Engineer: The binder covers a mostly helical surface, a hydrophobic patch bordered by polar and charged side chains, on a Sel1 repeat family protein from a Methylococcales bacterium.

The target sequence: MNSIESAQQYLTVAETGDVQAQFTLALMYANGHGGLVKDYIFAHKWATMAAMNGNAEAAMLVELLIPQMTHQAIEESRKMIRNCKSNKL

The starting minibinder, 64 residues long: NKRQKKIIKKFMKLARKKLRKLLSMIKKGRKKGKKPSEYEVKELLNQLIDMIEFLGDIAKEESQ

A model of the two together, with the target as the first chain:
Amino acid sequence: MNSIESAQQYLTVAETGDVQAQFTLALMYANGHGGLVKDYIFAHKWATMAAMNGNAEAAMLVELLIPQMTHQAIEESRKMIRNCKSNKL
Amino acid sequence: NKRQKKIIKKFMKLARKKLRKLLSMIKKGRKKGKKPSEYEVKELLNQLIDMIEFLGDIAKEESQ
């Protein structure tokens, strides 16, 4: 079993608003899987978007990420989220 | 801290629910003579692995 899932397929689907893809991508960023570099800023962004769409697991992931992040990292993530809401993607 | 520990416990409880769902899907498929979708099983399993790995990473940082 050497199933390295490419983050690319999840990125495309998450951009359309798919909640499960958003949560999966958040976890992949949190761990640095699927060819991604570990990045809590993007993990927080995608987890927050999934949580806003009703994913309780993602809401808990957001709560677990925050203590691991600086205020600057959280603000950078929030800036990305505002841009996505404005575009309604 | 106490708030983070509570959230970790809830997150693990959700991982347990996902595992039970996976096992139920396999058992239900065997009874009906249908196998569950391989994509659904793989996706659920991968999410479980990623959830556990993340919890392990933050537990290591807390033990420093």

Analyst: Every structure and every effect on binding here comes from computation, with no measurement behind it. Each round alters the parent, meaning the best binder so far.

Engineer: Are glutamine 4 to histidine, leucine 14 to phenylalanine and phenylalanine 54 to tyrosine likely to make the binder stickier?

Analyst: No, likely less sticky, so the parent stays. Its Leu14 rests on target Glu57 and Met60, and its Phe54 sits among target Ala30, Tyr40, Leu61, Leu64 and Leu65. The variant docks differently, and none of the new side chains keeps a steady contact. No single replacement can be blamed.

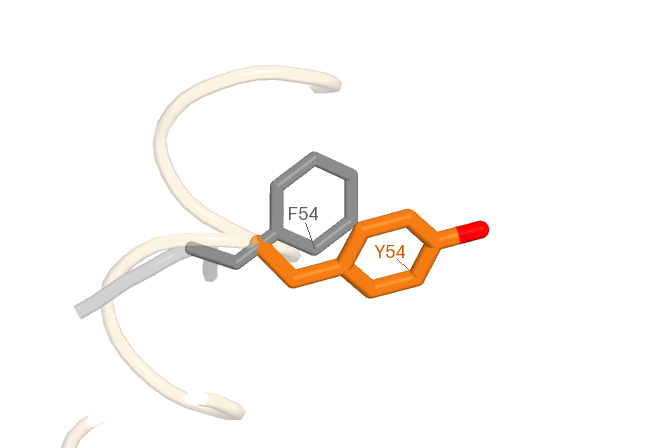
Phenylalanine 54 to tyrosine, with the old binder overlaid on the new pose, old side chain gray and new orange; target residues, blue elsewhere, are too distant to draw. Dashes in these pictures mark polar contacts in a single prediction; a bond that most other predictions lack is treated as absent in the text.

Engineer: Do arginine 3 to tyrosine, phenylalanine 11 to histidine and aspartate 50 to asparagine reduce affinity?

Analyst: Yes, predicted affinity falls sharply, and they are dropped. In the parent, Arg3 forms a salt bridge with target Glu63, Asp50 hydrogen-bonds to target His33, and Phe11 lies against target Phe23, Met60, Leu61 and Leu64. The variant has no reliable placement. Polar histidine may suit that greasy patch poorly, though its effect isn't isolated.

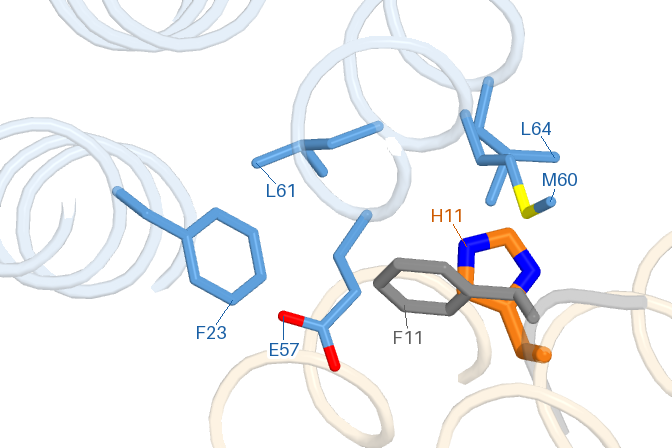
Phenylalanine 11 to histidine, overlaid on the parent's pose near target Phe23, Met60, Leu61 and Leu64.

Engineer: What verdict would you give glutamate 43 to valine?

Analyst: Favourable; predicted binding goes up, and this becomes the parent. On the binder's second helix, Glu43 only grazes target Tyr10, Gln20 and Thr24, whereas valine settles against Tyr10. A small nonpolar group plausibly suits that ring better than a carboxylate. Binder Gln47 also gains a hydrogen bond to the backbone of target Gln20, although binder Arg3 loses its salt bridge.

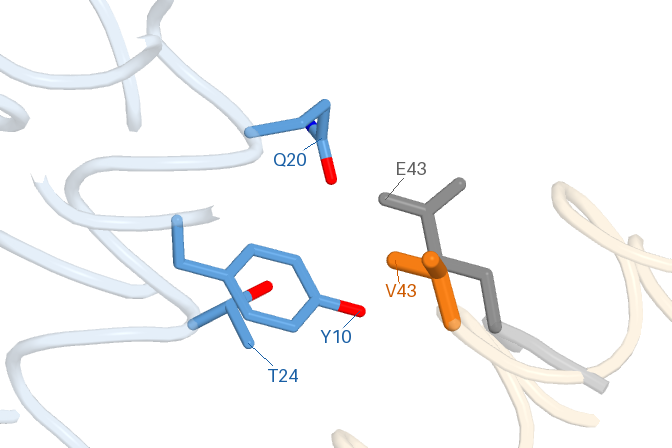
Glutamate 43 to valine, beside target Tyr10, Gln20 and Thr24.

Engineer: Could phenylalanine 11 to tyrosine, phenylalanine 54 to isoleucine and aspartate 57 to asparagine cost the binder some grip?

Analyst: Yes, the modelled grip loosens greatly, and the parent stands. Both phenylalanines touch target Leu61 and Leu64, while binder Asp57 pairs with target Lys38. Burying a hydroxyl, removing a ring or losing that charge could each hurt, but the variant yields no trustworthy complex to inspect.

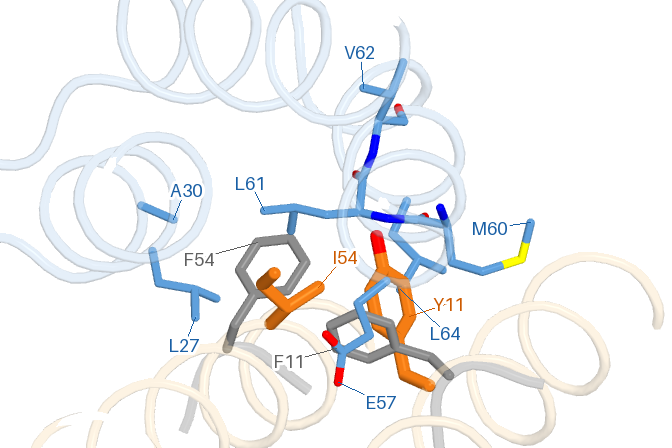
Phenylalanine 54 to isoleucine and phenylalanine 11 to tyrosine, overlaid on the parent's pose near target Ala30, Met60, Leu61 and Leu64.

Engineer: Is glutamine 47 to alanine likely to make the binder stickier?

Analyst: No, likely far less sticky, so glutamine stays. It hydrogen-bonds to target Gln20 and Thr24 while leaning on Phe23 and Leu27. Alanine has neither the reach nor the amide, and this replacement alone leaves the docking uncertain, suggesting that binder Gln47 is an anchor.

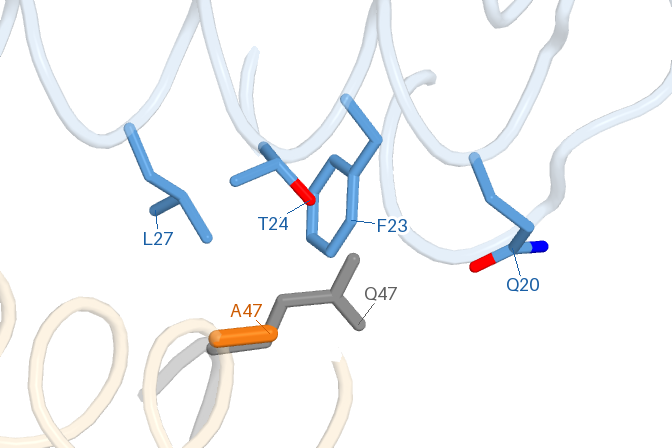
Glutamine 47 to alanine, with target Gln20, Phe23, Thr24 and Leu27.

Engineer: Do phenylalanine 11 to methionine and aspartate 50 to methionine reduce affinity?

Analyst: No, predicted affinity seems steady, and the parent is kept. Binder Met11 covers target Met60, Leu61 and Leu64 as the ring does, so a flexible hydrophobic group appears acceptable. Binder Met50 trades the hydrogen bond to target His33 for packing against Met28 and His33. Elsewhere, binder Arg3 regains its salt bridge while Asp57 loses its own.

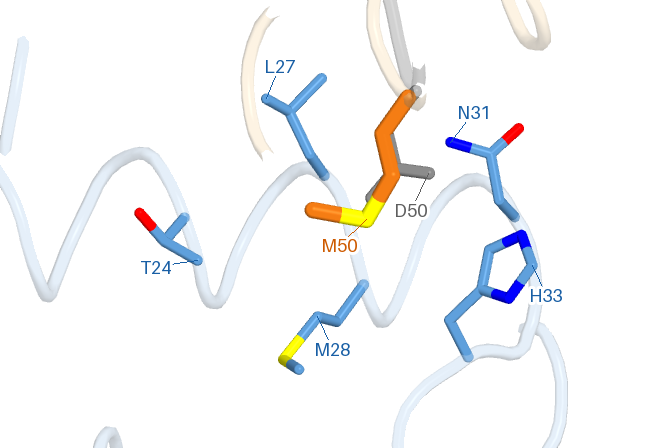
Aspartate 50 to methionine, near target Leu27, Met28, Asn31 and His33.

Engineer: What is your verdict on methionine 51 to lysine?

Analyst: Strongly unfavourable; computed binding drops steeply, and methionine is retained. Binder Met51 lies on target Phe23 and Leu27, and with lysine no dependable pose emerges. The probable cost is burying a charge against side chains that cannot compensate for it.

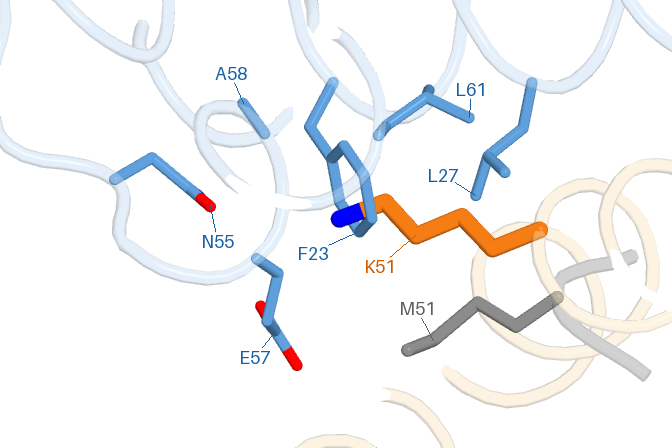
Methionine 51 to lysine, overlaid on the parent's pose near target Phe23, Leu27, Glu57 and Leu61.

Engineer: Could glutamine 47 to phenylalanine with aspartate 57 to isoleucine loosen the grip?

Analyst: Yes, the predicted grip is much looser, and the pair is discarded. Neither new side chain can supply the parent's hydrogen bonds to target Gln20 and Thr24 or its salt bridge to Lys38, and the docking is unresolved. Alongside the alanine result, this suggests bulk cannot stand in for glutamine's amide.

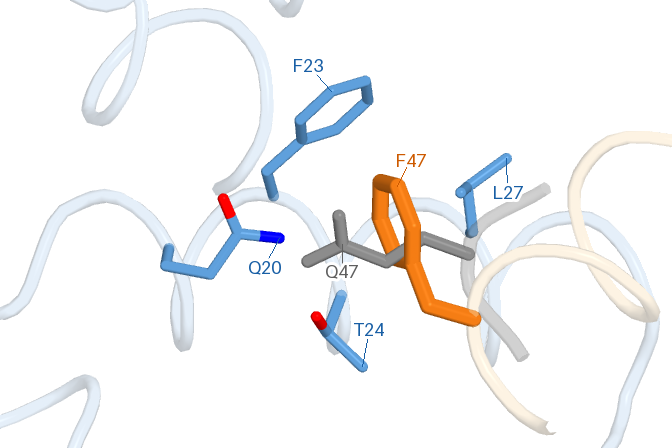
Glutamine 47 to phenylalanine, with target Gln20, Phe23, Thr24 and Leu27.

Engineer: Are phenylalanine 54 to histidine and isoleucine 58 to leucine likely to add stickiness?

Analyst: No, the binder is likely much less sticky, so neither is kept. The parent's Phe54 fills a largely nonpolar hollow, and its Ile58 touches target Leu64 and Gln68. The variant finds no convincing position. Histidine is the bigger chemical change and my main suspect, but leucine may contribute.

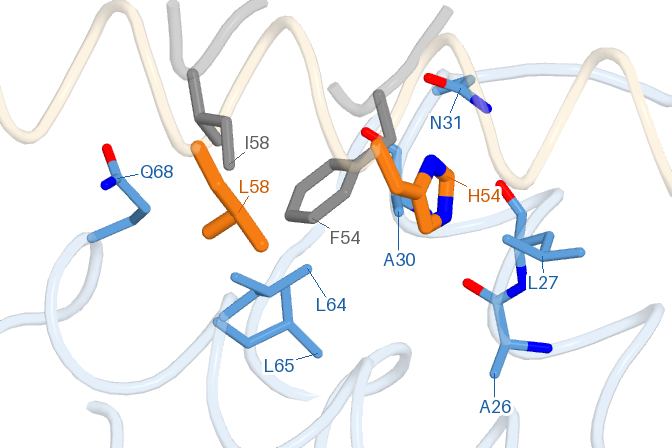
Phenylalanine 54 to histidine and isoleucine 58 to leucine, overlaid on the parent's pose near target Ala30, Leu64, Leu65 and Gln68.

Engineer: Do glutamine 4 to phenylalanine, isoleucine 8 to leucine and aspartate 50 to glycine lower affinity?

Analyst: No, predicted affinity increases, and all three enter the parent. Binder positions 4 and 8, on the first helix, go from skimming the target to packing against its Leu64, with Phe4 also reaching target Pro67. Binder Gly50 gives up contacts with target Leu27 and His33 but keeps the backbone hydrogen bond with Asn31, and binder Asn46 gains a bond to target Tyr10. Wider hydrophobic coverage may explain the gain, though the credit is shared.

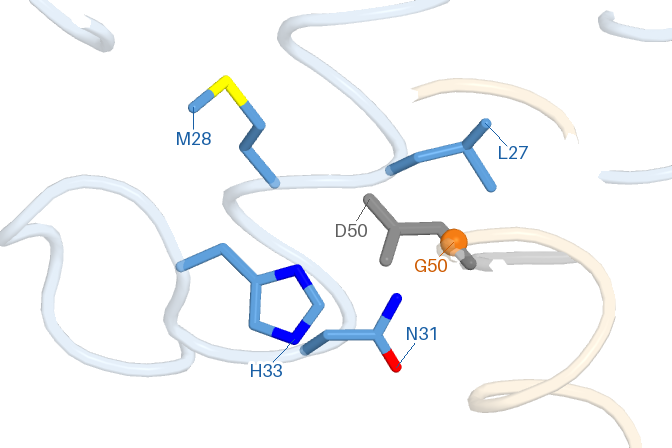
Aspartate 50 to glycine, near target Leu27, Met28, Asn31 and His33.

Engineer: How would you judge lysine 42 to methionine?

Analyst: Neutral; predicted binding is flat, and lysine stays. It only brushes target Gln9 and Tyr10, and methionine only brushes Tyr10, so little seems to be at stake.

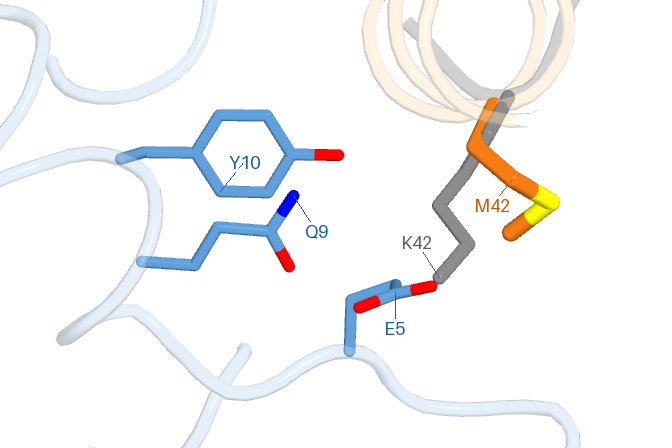
Lysine 42 to methionine, near target Glu5, Gln9 and Tyr10.

Engineer: Could arginine 3 to histidine, tyrosine 39 to phenylalanine and lysine 42 to arginine cost some grip?

Analyst: No, the expected grip stays about the same, and the parent remains. Binder Arg42 gains a salt bridge with target Glu5, while the one from binder position 3 to target Glu63 disappears. Binder Phe39 loses what little contact tyrosine has. These peripheral changes may cancel.

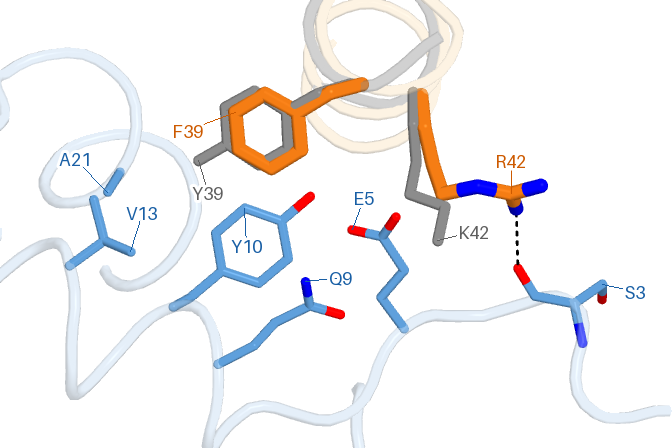
Lysine 42 to arginine and tyrosine 39 to phenylalanine, near target Glu5, Tyr10 and Val13.

Engineer: Are leucine 14 to methionine and glutamate 61 to lysine likely to make it stickier?

Analyst: Yes, likely stickier, and both are carried forward. Binder Met14 keeps leucine's contacts with target Glu57 and Met60 and adds Ala56. Binder Lys61 hydrogen-bonds to target Gln68, which glutamate hardly reaches. Longer, flexible side chains may help at both sites, but their contributions can't be separated.

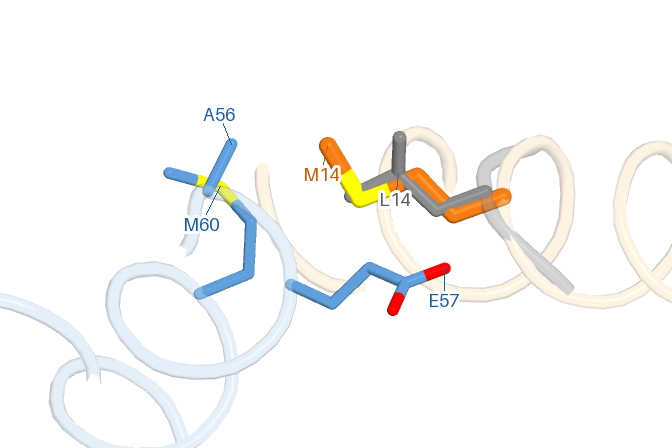
Leucine 14 to methionine, with target Ala56, Glu57 and Met60.

Engineer: Do methionine 14 to arginine and glycine 50 to tryptophan reduce affinity?

Analyst: No, computed affinity seems steady, so the parent holds. Binder Arg14 loses target Ala56 but forms a salt bridge with Glu57. Binder Trp50 spreads over target Thr24, Leu27, Met28 and His33, while binder Asn46 loses its hydrogen bond. There appears to be room for a large ring, without any net benefit in this pairing.

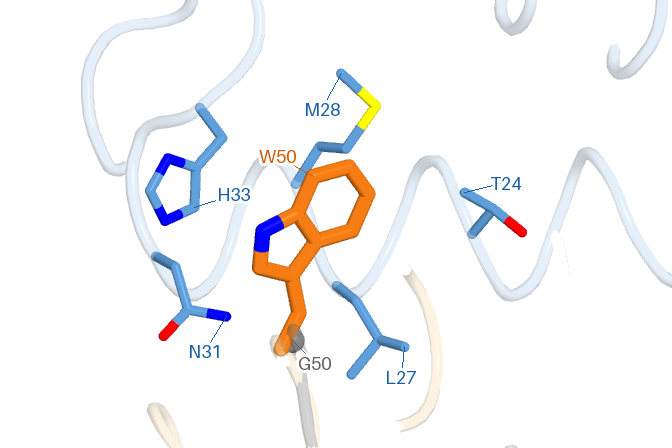
Glycine 50 to tryptophan, with target Thr24, Leu27, Met28, Asn31 and His33.

Engineer: What verdict does isoleucine 58 to glutamine get?

Analyst: Neutral; modelled binding is level, and isoleucine stays. Packing against target Gln68 gives way to hydrogen bonds with target Tyr40 and Gln68. This edge apparently accepts either chemistry, perhaps because the new bonds merely replace bonds to water.

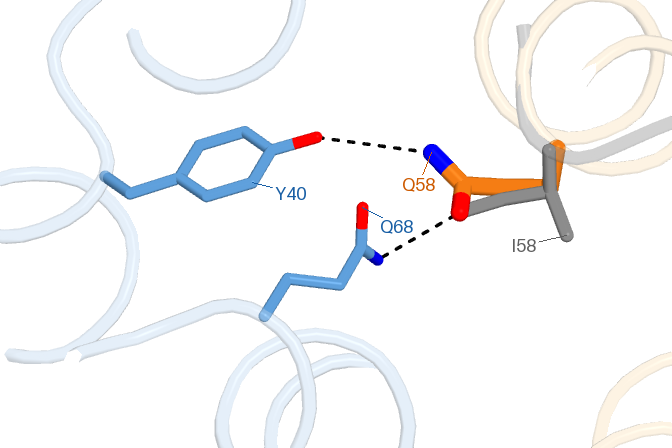
Isoleucine 58 to glutamine, with target Tyr40 and Gln68.

Engineer: Could arginine 3 to alanine and phenylalanine 11 to lysine weaken the grip?

Analyst: Yes, the predicted grip weakens severely, and both are dropped. No credible pose remains. This parent's Arg3 scarcely meets target Glu63, so the likelier cause is a charge where binder Phe11 covers target Met60, Leu61 and Leu64.

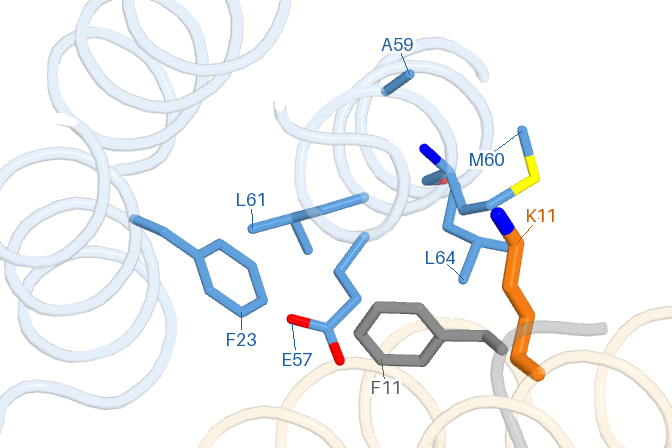
Phenylalanine 11 to lysine, overlaid on the parent's pose near target Met60, Leu61 and Leu64.

Engineer: Are phenylalanine 4 to isoleucine, tyrosine 39 to tryptophan and asparagine 46 to arginine likely to make it stickier?

Analyst: No, likely unchanged, and the parent stays. Binder Ile4 keeps target Pro67 but loses Leu64, while binder Trp39 settles onto target Gln9, Tyr10 and Val13. Binder Arg46 swaps the hydrogen bond with target Tyr10 for one to the backbone of Glu5, and lies along Thr24 and Met28. Gains and losses may offset each other.

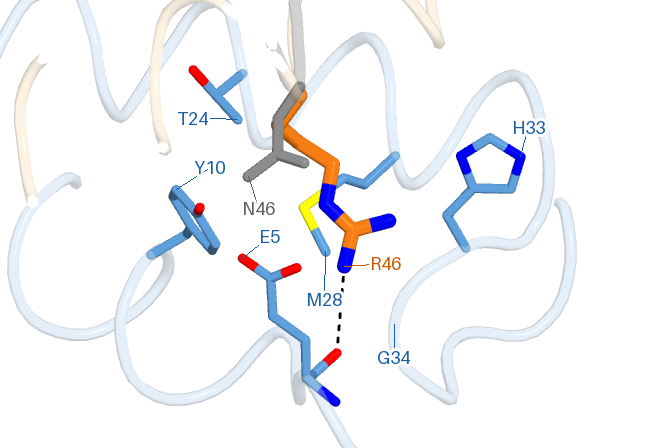
Asparagine 46 to arginine, near target Glu5, Tyr10, Thr24 and Met28.

Engineer: Which design comes out best overall?

Analyst: The one carrying Phe4, Leu8, Met14, Val43, Gly50 and Lys61. It has a confidently modelled interface and is predicted to bind far better than the start.

Its sequence: NKRFKKILKKFMKMARKKLRKLLSMIKKGRKKGKKPSEYEVKVLLNQLIGMIEFLGDIAKKESQ

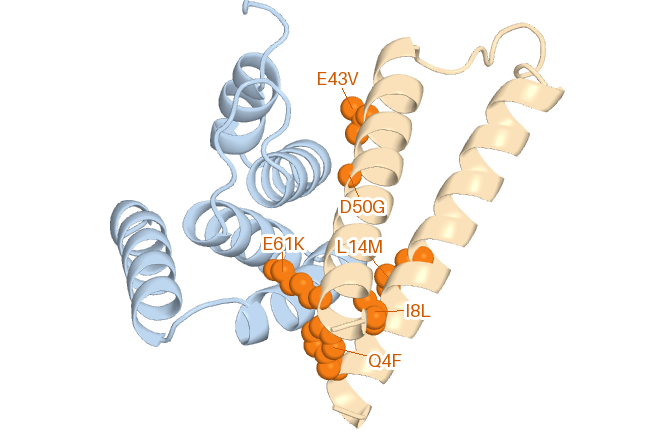
The whole final complex, target pale blue and binder pale orange, with side chains that differ from the start as orange spheres.

Engineer: So what does this target want from a binder?

Analyst: The predictions favour glutamine at binder position 47, bonding to target Gln20 and Thr24, and nonpolar methionine at 51, against target Phe23 and Leu27. Single replacements support both. Combined replacements point, less directly, to phenylalanine at binder position 54 and phenylalanine or methionine at 11, covering the patch around target Leu61 and Leu64.

Around that core, they favour hydrophobic side chains at binder positions 4, 8 and 14, lysine at 61, and valine over glutamate at 43, although valine's packing is not evident in the final model. Binder positions 42, 50 and 58 appear tolerant. The predictions argue against putting charged or polar groups on the hydrophobic patch, removing the amide of binder Gln47, or assuming that extra contacts at the rim will strengthen binding.